# Side-chain replacements in a minibinder against an HTH merR-type domain-containing protein

The starting design is a 63-residue minibinder with two strands followed by two helices. Its second helix lies against a largely helical site on the target, an HTH merR-type domain-containing protein, while the strands, loops and first helix extend the footprint.

Target sequence: MEYSIQKLAKLAGITTRTLRYYDGIGLLHPAYVNESGYRIYGEKEVDALQQILFFRDMGMELSKIKAITADVSFNRVNILREHLDVLKQRQQQIDLLIKNVTKTIEKEEGNRSMTDREKFEGLKKEMIQENEKRYGEEIRKAYGTEAVDKSNAKLMNLTMEEYEKMQMTGKEINCLLEEAVQKKENPWGELGQKIAGLHKEWLSYTWSHYTPEAHNGVAEMYVADERFTDYYDQNVKGCARFLRDAVQAMNQSKK

Starting binder: MSPDDVRIAAFGLEFVFDPRGRPRSPRRLSELGRRILRDPFLMDLALRMAAEAAAEELERRRR

The predicted pose of the binder on its target:
Amino acid sequence: MEYSIQKLAKLAGITTRTLRYYDGIGLLHPAYVNESGYRIYGEKEVDALQQILFFRDMGMELSKIKAITADVSFNRVNILREHLDVLKQRQQQIDLLIKNVTKTIEKEEGNRSMTDREKFEGLKKEMIQENEKRYGEEIRKAYGTEAVDKSNAKLMNLTMEEYEKMQMTGKEINCLLEEAVQKKENPWGELGQKIAGLHKEWLSYTWSHYTPEAHNGVAEMYVADERFTDYYDQNVKGCARFLRDAVQAMNQSKK
Amino acid sequence: MSPDDVRIAAFGLEFVFDPRGRPRSPRRLSELGRRILRDPFLMDLALRMAAEAAAEELERRRR
Repeated sequence: MEYSIQKLAKLAGITTRTLRYYDGIGLLHPAYVNESGYRIYGEKEVDALQQILFFRDMGMELSKIKAITADVSFNRVNILREHLDVLKQRQQQIDLLIKNVTKTIEKEEGNRSMTDREKFEGLKKEMIQENEKRYGEEIRKAYGTEAVDKSNAKLMNLTMEEYEKMQMTGKEINCLLEEAVQKKENPWGELGQKIAGLHKEWLSYTWSHYTPEAHNGVAEMYVADERFTDYYDQNVKGCARFLRDAVQAMNQSKK
Repeated sequence: MSPDDVRIAAFGLEFVFDPRGRPRSPRRLSELGRRILRDPFLMDLALRMAAEAAAEELERRRR
């Protein structure tokens, strides 16, 4: 039994444009083109189309369907199980997007800033997923991952109240830094050491084990990297250096 | 780069600390890393987690 493109499209419940598109991308070719230039589809092409439409109804991408239908040894159940996992992952991603869109709509309709809380919760998930995401074996062999697992646990357990306290402490540090630099205070003096202590408290919201060496390393980065320096120095120049020096002074006296 | 340096991959960034715990500027490893480098709060969150991990690795090497 042979079908013209019009008859096959009608039988399959699709458009002739769809069948031409499938031909153009190499997904389904006609059996031949007749003397009048019309595409003619035979039983093999109809069976292939039914298989294509089956996977399309399951939400599978055309590039994947093309790869599957080219593989004569494919296992249909294994393919469907893999696709089910893909759909479950997409469902989780869509649920997150729906939540974010809903919150944005409420913000636009209500009184109108998305809270730092909501931004933090969404971003926390993305950051942890990226840290747990597996790259090629070469990247994982080149980098240590063991200690990052402890940090992920602490970040996941950070309550919104703790996050808010951490943010308030960070703002207080910045305000006191600007005051100390403007007044030309010594980093080892009373105000400088108060700032270093607040910075230790600020880090302790995410650290499970404090060491003076890690604290010095963080503070040294503030001077070593222009992005950190620019942040701390945005209102008053010298804040990043003051903080680094205050941290070093605090940790020289502690063992 | 020295073979004794500690390298930590976190949040799409590479952090490197020398054996004394002194850092270098982080390097981007992924699109997430690029986004983090543009936000001082997120950069600092990534930095503090990497610094804790590096300090633990350096302590492990002494045992």

On the second helix, binder L47 rests against target V218, M221, Y222 and F228, and binder D44, R48 and E52 supply hydrogen bonds. The strands meet target Y143, and binder P23 and P26 hold a loop against target M221. All structures, and the direction of every change in binding, come from computation and have not been checked by experiment. Each variant is compared with its parent, the best design up to that point.

## P23L/M43R

P23L/M43R ranks far worse than the starting design. In the parent, loop residue P23 lies against target E220 and M221, and M43 on the second helix meets target R227 and F228. The variant cannot be placed reliably on the target, and this pair alone does not tell us which replacement is responsible.

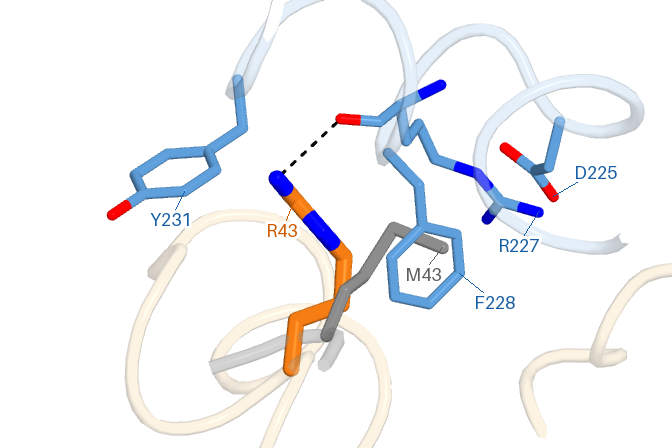
M43R near target D225, R227, F228 and Y231, with the old side chain in gray, the new one in orange and target residues in blue. The close-ups each come from a single predicted structure, whose polar contacts are dashed; the text follows the consensus of the predictions, so the two can differ.

## L45D

The calculation strongly disfavors L45D. On the second helix, L45 only grazes target L155 and T206, and the aspartate finds no stable partner. Binder D44 also loses its packing against target F228, although binder S25 and P26 gain contacts. A plausible explanation is that the carboxylate is partly shielded from water with nothing to compensate.

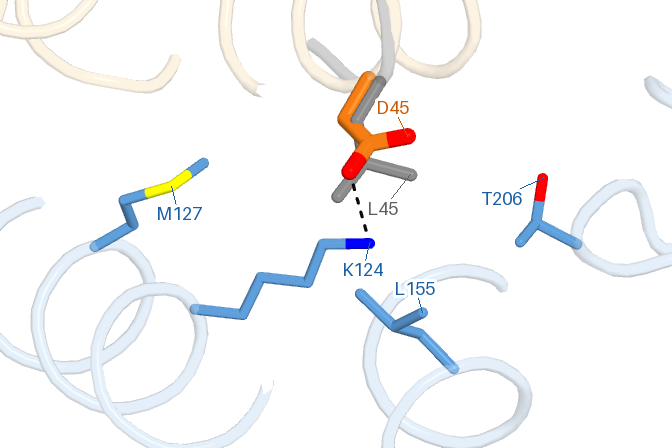
L45D with target K124, M127, L155 and T206.

## R7M/P23K

R7M/P23K is far inferior by the score. Methionine cannot reproduce the hydrogen bond from R7, on the first strand, to target Y143, and lysine removes the proline ring beside target E220 and M221. No dependable binding mode emerges, and either loss could account for that.

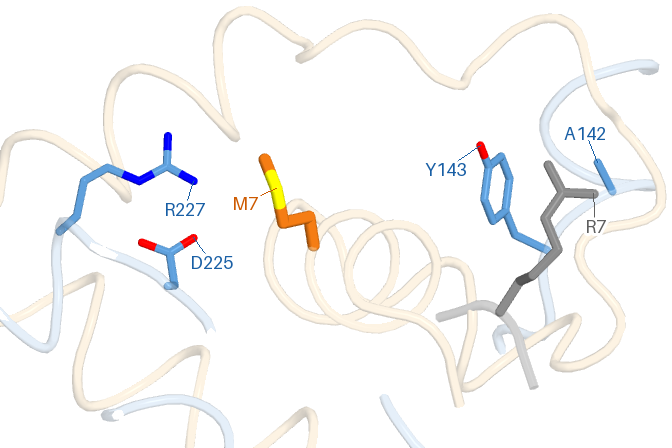
R7M, with the variant laid onto the parent's pose, shown with target A142, Y143, D225 and R227.

## L32R/L47H/A53V

With L32R/L47H/A53V, predicted affinity falls sharply. In the parent, L32 on the first helix touches target E126 and E130, A53 on the second touches target A147, and L47 occupies the hydrophobic patch around target V218 and F228. A polar histidine may suit that patch poorly, but the variant's placement is uncertain and the three effects cannot be separated.

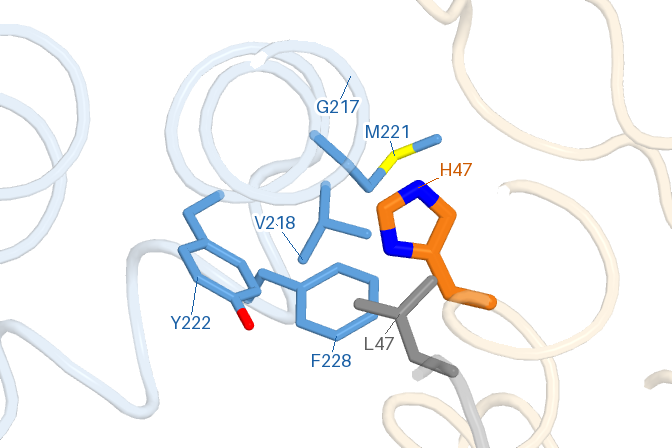
L47H among target G217, V218, M221, Y222 and F228.

## M43R

M43R alone ranks better and becomes the parent. Arginine keeps methionine's packing against target R227 and F228 and adds a hydrogen bond to the R227 backbone. The gain probably reflects a long aliphatic stem ending in a donor, although contacts also change elsewhere: binder F41 reaches target F120, and binder E14 lets go of target Y143. The result also implicates P23L in the first variant's poor showing.

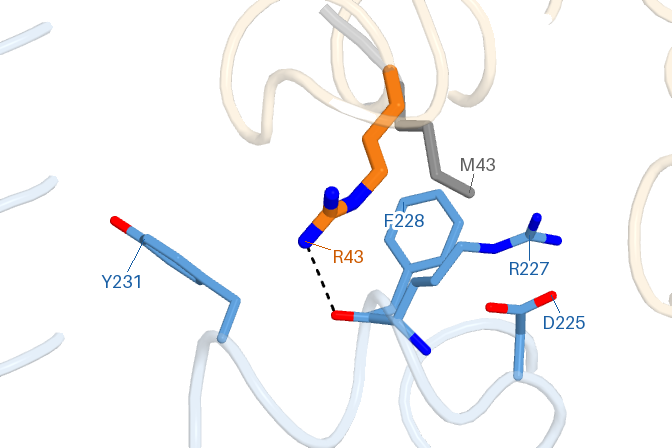
M43R beside target D225, R227, F228 and Y231.

## R24M/S30A/D44Q

Against the new parent, R24M/S30A/D44Q is heavily disfavored by the calculation. The two loop residues are peripheral, with R24 brushing target M221 and S30 skimming target E130 and R134. D44, however, sits against target W202 and hydrogen-bonds to target Y222. That makes the longer, neutral glutamine the natural suspect, but it is not tested alone and there is no trustworthy complex to inspect.

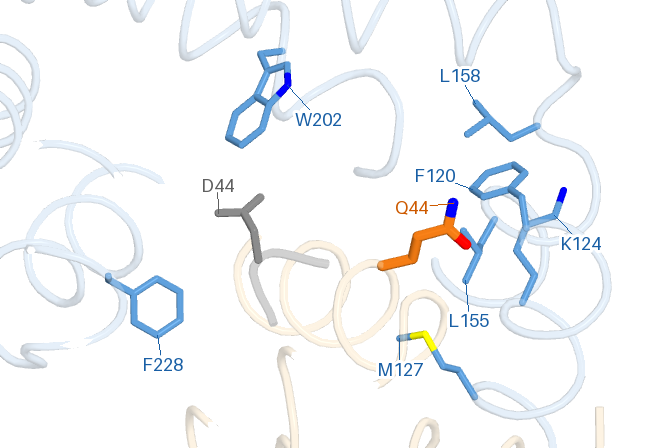
D44Q superposed on the parent's pose, with target residues including M127, L155, W202 and F228.

## R28E/R48Q

Predicted affinity rises with R28E/R48Q, and both replacements are carried forward. Loop position 28 has no persistent target contact before or after. Q48 retains the packing against target W202 and L203, the hydrogen bond to target T206 and the backbone hydrogen bond to target W207, but gives up arginine's bond to the W202 backbone and its packing against W207.

Elsewhere, binder E14 regains its bond to target Y143 and binder F11 meets target L155, while some other contacts lapse. The local contacts do not explain the gain. Reduced positive charge on an arginine-rich binder may contribute.

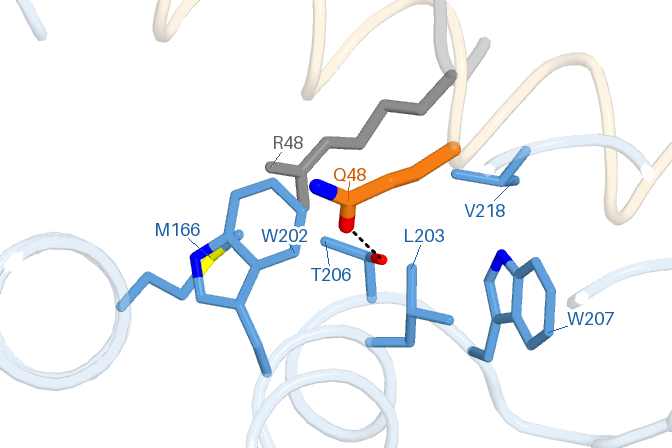
R48Q with target M166, W202, L203, T206, W207 and V218.

## R43G/A51L/E52K

R43G/A51L/E52K, all on the second helix, ranks far worse. Glycine abandons the contacts with target R227 and F228. Lysine loses E52's salt bridge to target K154 and its hydrogen bonds to target S208 and H209, settling against target N157 and T206 instead. The bulkier L51 meets target W202 and W207, where alanine made only light contact nearby. The whole binder shifts, plausibly because it loses polar anchors while gaining bulk between them.

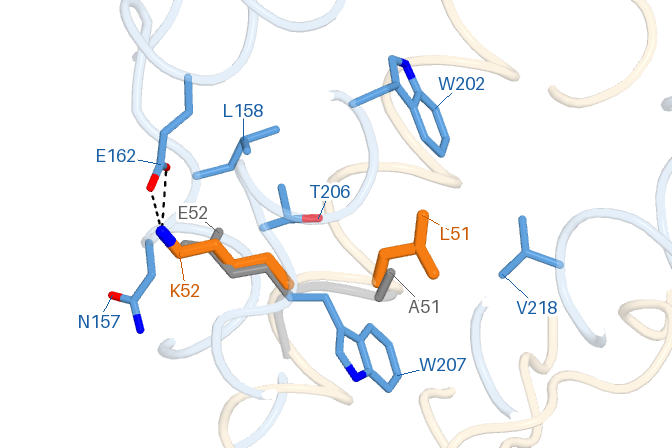
E52K and A51L, with the parent laid onto the new pose, near target N157, W202, T206 and W207.

## G21L/I36V/L47M

By the score, G21L/I36V/L47M is far inferior to the parent. Loop residue G21 lies just within reach of target G217, I36 on the first helix contacts target M127, and L47 covers target V218, M221 and F228. The variant has no convincing docked arrangement. Leucine may distort a turn that needs glycine, or the other replacements may fit less well despite remaining hydrophobic.

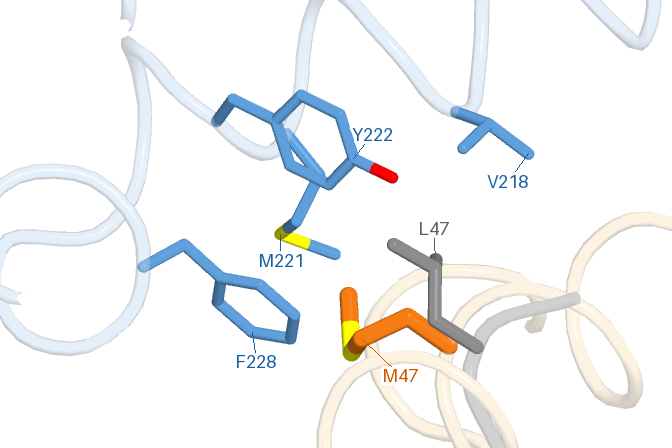
L47M overlaid on the parent's pose, with target V218, M221, Y222 and F228.

## F41Y/A51L

F41Y/A51L is disfavored by the calculation. Near the start of the second helix, tyrosine keeps phenylalanine's contacts with target M166 and Q167 but trades target Y163 for W202. L51 now presses against target G217 and V218. Binder E28 gains a salt bridge to target R227, yet binder R7, A9 and E14 lose interactions with target Y143. Added bulk on the helix may be easing the strands away.

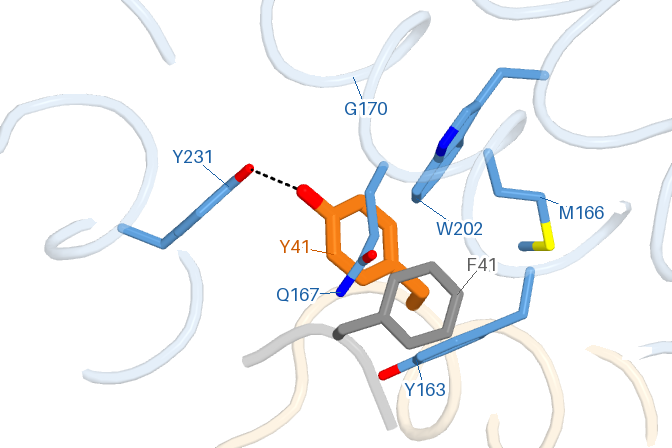
F41Y among target Y163, M166, Q167, W202 and Y231.

## P23E/R27Q

Predicted affinity falls steeply with P23E/R27Q, both in the loop before the first helix. R27 has no lasting target contact, whereas P23 lies against target G217, E220 and M221. The variant's position is unresolved. Hydrophobic, positive and negative replacements of P23 have now all accompanied large losses, which suggests that the ring's shape or its restraint on the backbone matters.

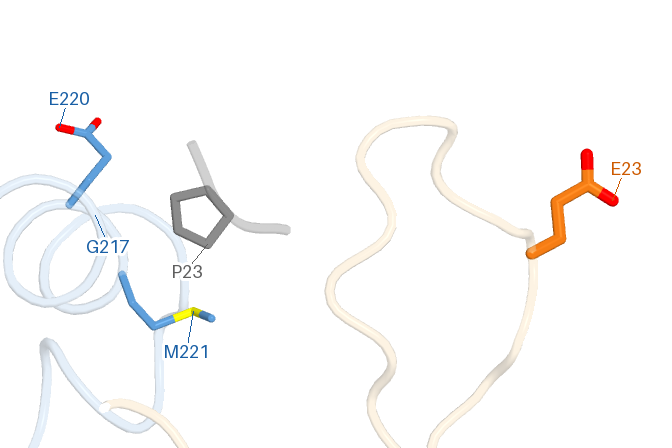
P23E placed on the parent's pose, beside target G217, E220 and M221.

## F41W/E52V

F41W/E52V ranks about level with the parent and is not kept. Tryptophan preserves the contacts with target Y163, M166 and Q167 and extends to target F120 and W202. Valine still touches target W207 but cannot make glutamate's salt bridge or hydrogen bonds. A gain at 41 may offset a loss at 52, or both replacements may be nearly neutral.

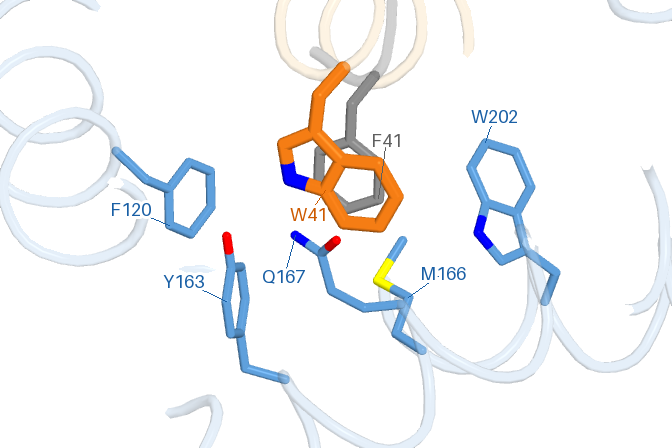
F41W with target F120, Y163, M166, Q167 and W202.

## E31P/L32F/M49I

E31P/L32F/M49I is superior by the score and becomes the parent. At the start of the first helix, where proline is generally tolerated, P31 meets target Y135, whereas glutamate had no regular partner. F32 spreads across target L123, E126 and M127, while the parent's leucine touched M127 and E130. On the second helix, I49 keeps target K154 and exchanges target L155 for S151. Broader nonpolar contact by the first helix is a reasonable explanation, though no single replacement can take the credit.

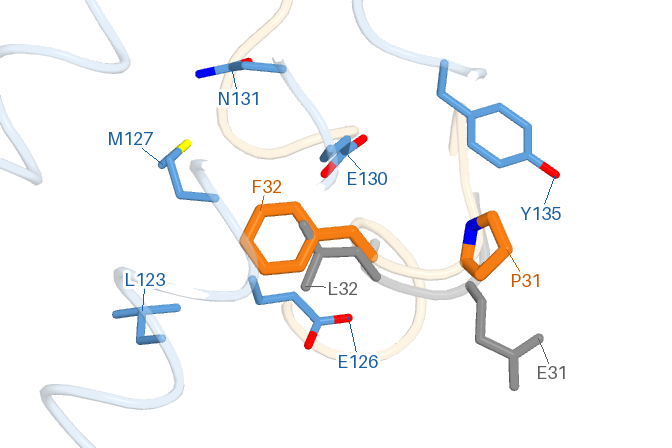
L32F and E31P with target L123, E126, M127, E130, N131 and Y135.

## F41N/R43Y/A51G

F41N/R43Y/A51G ranks worse. Asparagine makes only glancing contact where phenylalanine lay against target Y163, M166 and Q167. Y43 keeps target F228 and hydrogen-bonds to target D225, but loses the bond to the backbone of target R227. G51 remains marginal to the interface. Lost aromatic packing, the altered hydrogen bond and glycine's low helix propensity could each contribute.

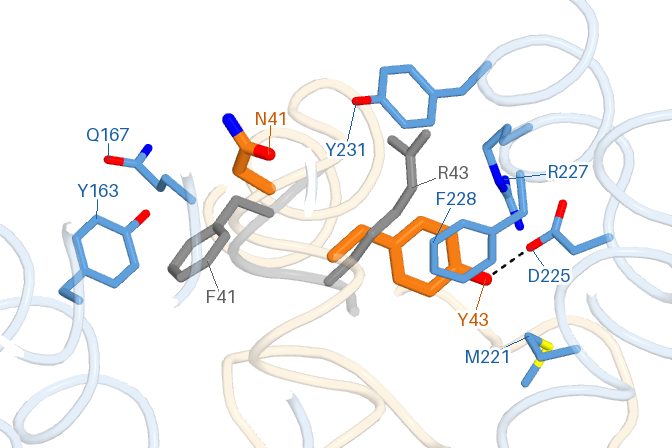
R43Y and F41N with target Y163, Q167, D225, R227, F228 and Y231.

## D39E

D39E leaves predicted affinity essentially unchanged, so the parent stays. From the loop between the helices, either acid forms a salt bridge with target K119. The flexible lysine presumably accommodates the extra methylene.

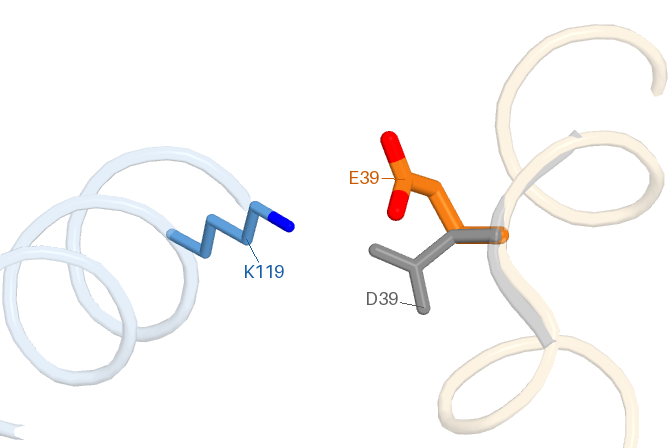
D39E beside target K119.

## E14Y

E14Y ranks far worse than the parent. On the second strand, E14 both lies against target Y143 and hydrogen-bonds to it, while the tyrosine variant yields no credible complex. M43R was favored despite losing those same contacts, so the ring's bulk or the missing negative charge is a likelier cause than the lost bond alone.

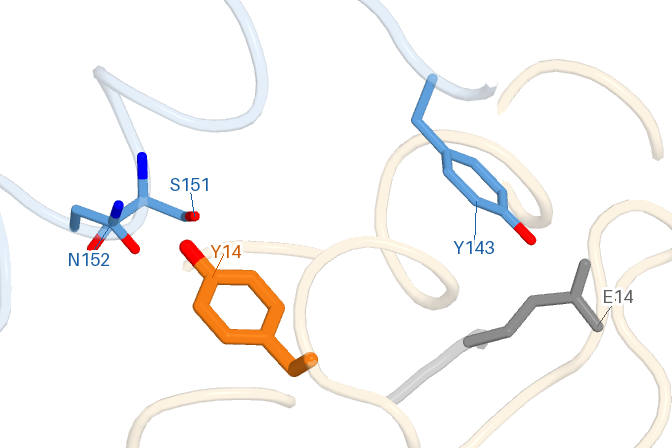
E14Y set onto the parent's pose, with target Y143, S151 and N152.

## The final design and what the target wants

The best design carries R28E/E31P/L32F/M43R/R48Q/M49I. It ranks far better than the start, and its interface is predicted with confidence.

Final binder: MSPDDVRIAAFGLEFVFDPRGRPRSPRELSPFGRRILRDPFLRDLALQIAAEAAAEELERRRR

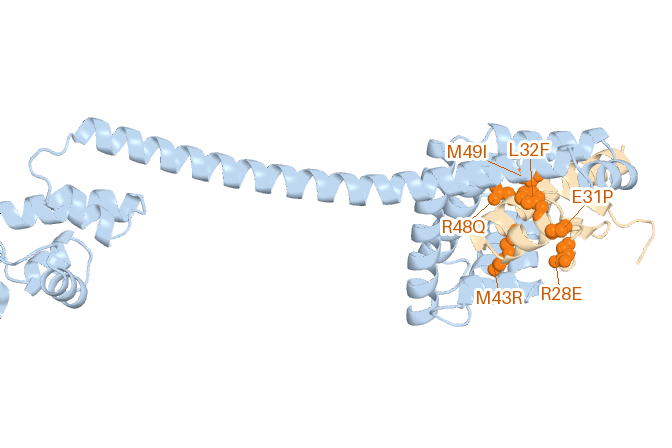
The final complex, with the target in pale blue, the binder in pale orange and side chains that differ from the start as orange spheres.

The predictions favor an interface built on the binder's second helix, with an aromatic residue at 41 against target Y163 and M166, leucine at 47 in the patch around target V218 and F228, and arginine at 43 reaching the backbone of target R227. Of the improvements, only that arginine is demonstrated in isolation. Binder D44, Q48 and E52 add polar contacts to target Y222, T206 and K154 respectively, although valine at 52 is tolerated alongside tryptophan at 41.

Around this core, the favored binder combines P31 and F32 on the surface from target L123 to Y135 with I49 by target K154. It keeps proline at 23, glutamate at 14 and either acid at 39. The clearest things to avoid are aspartate at 45, tyrosine at 14 and replacement of P23. Changes at 44, 47 and 51 also appear only in disfavored variants, but always with other replacements, so those warnings are less certain.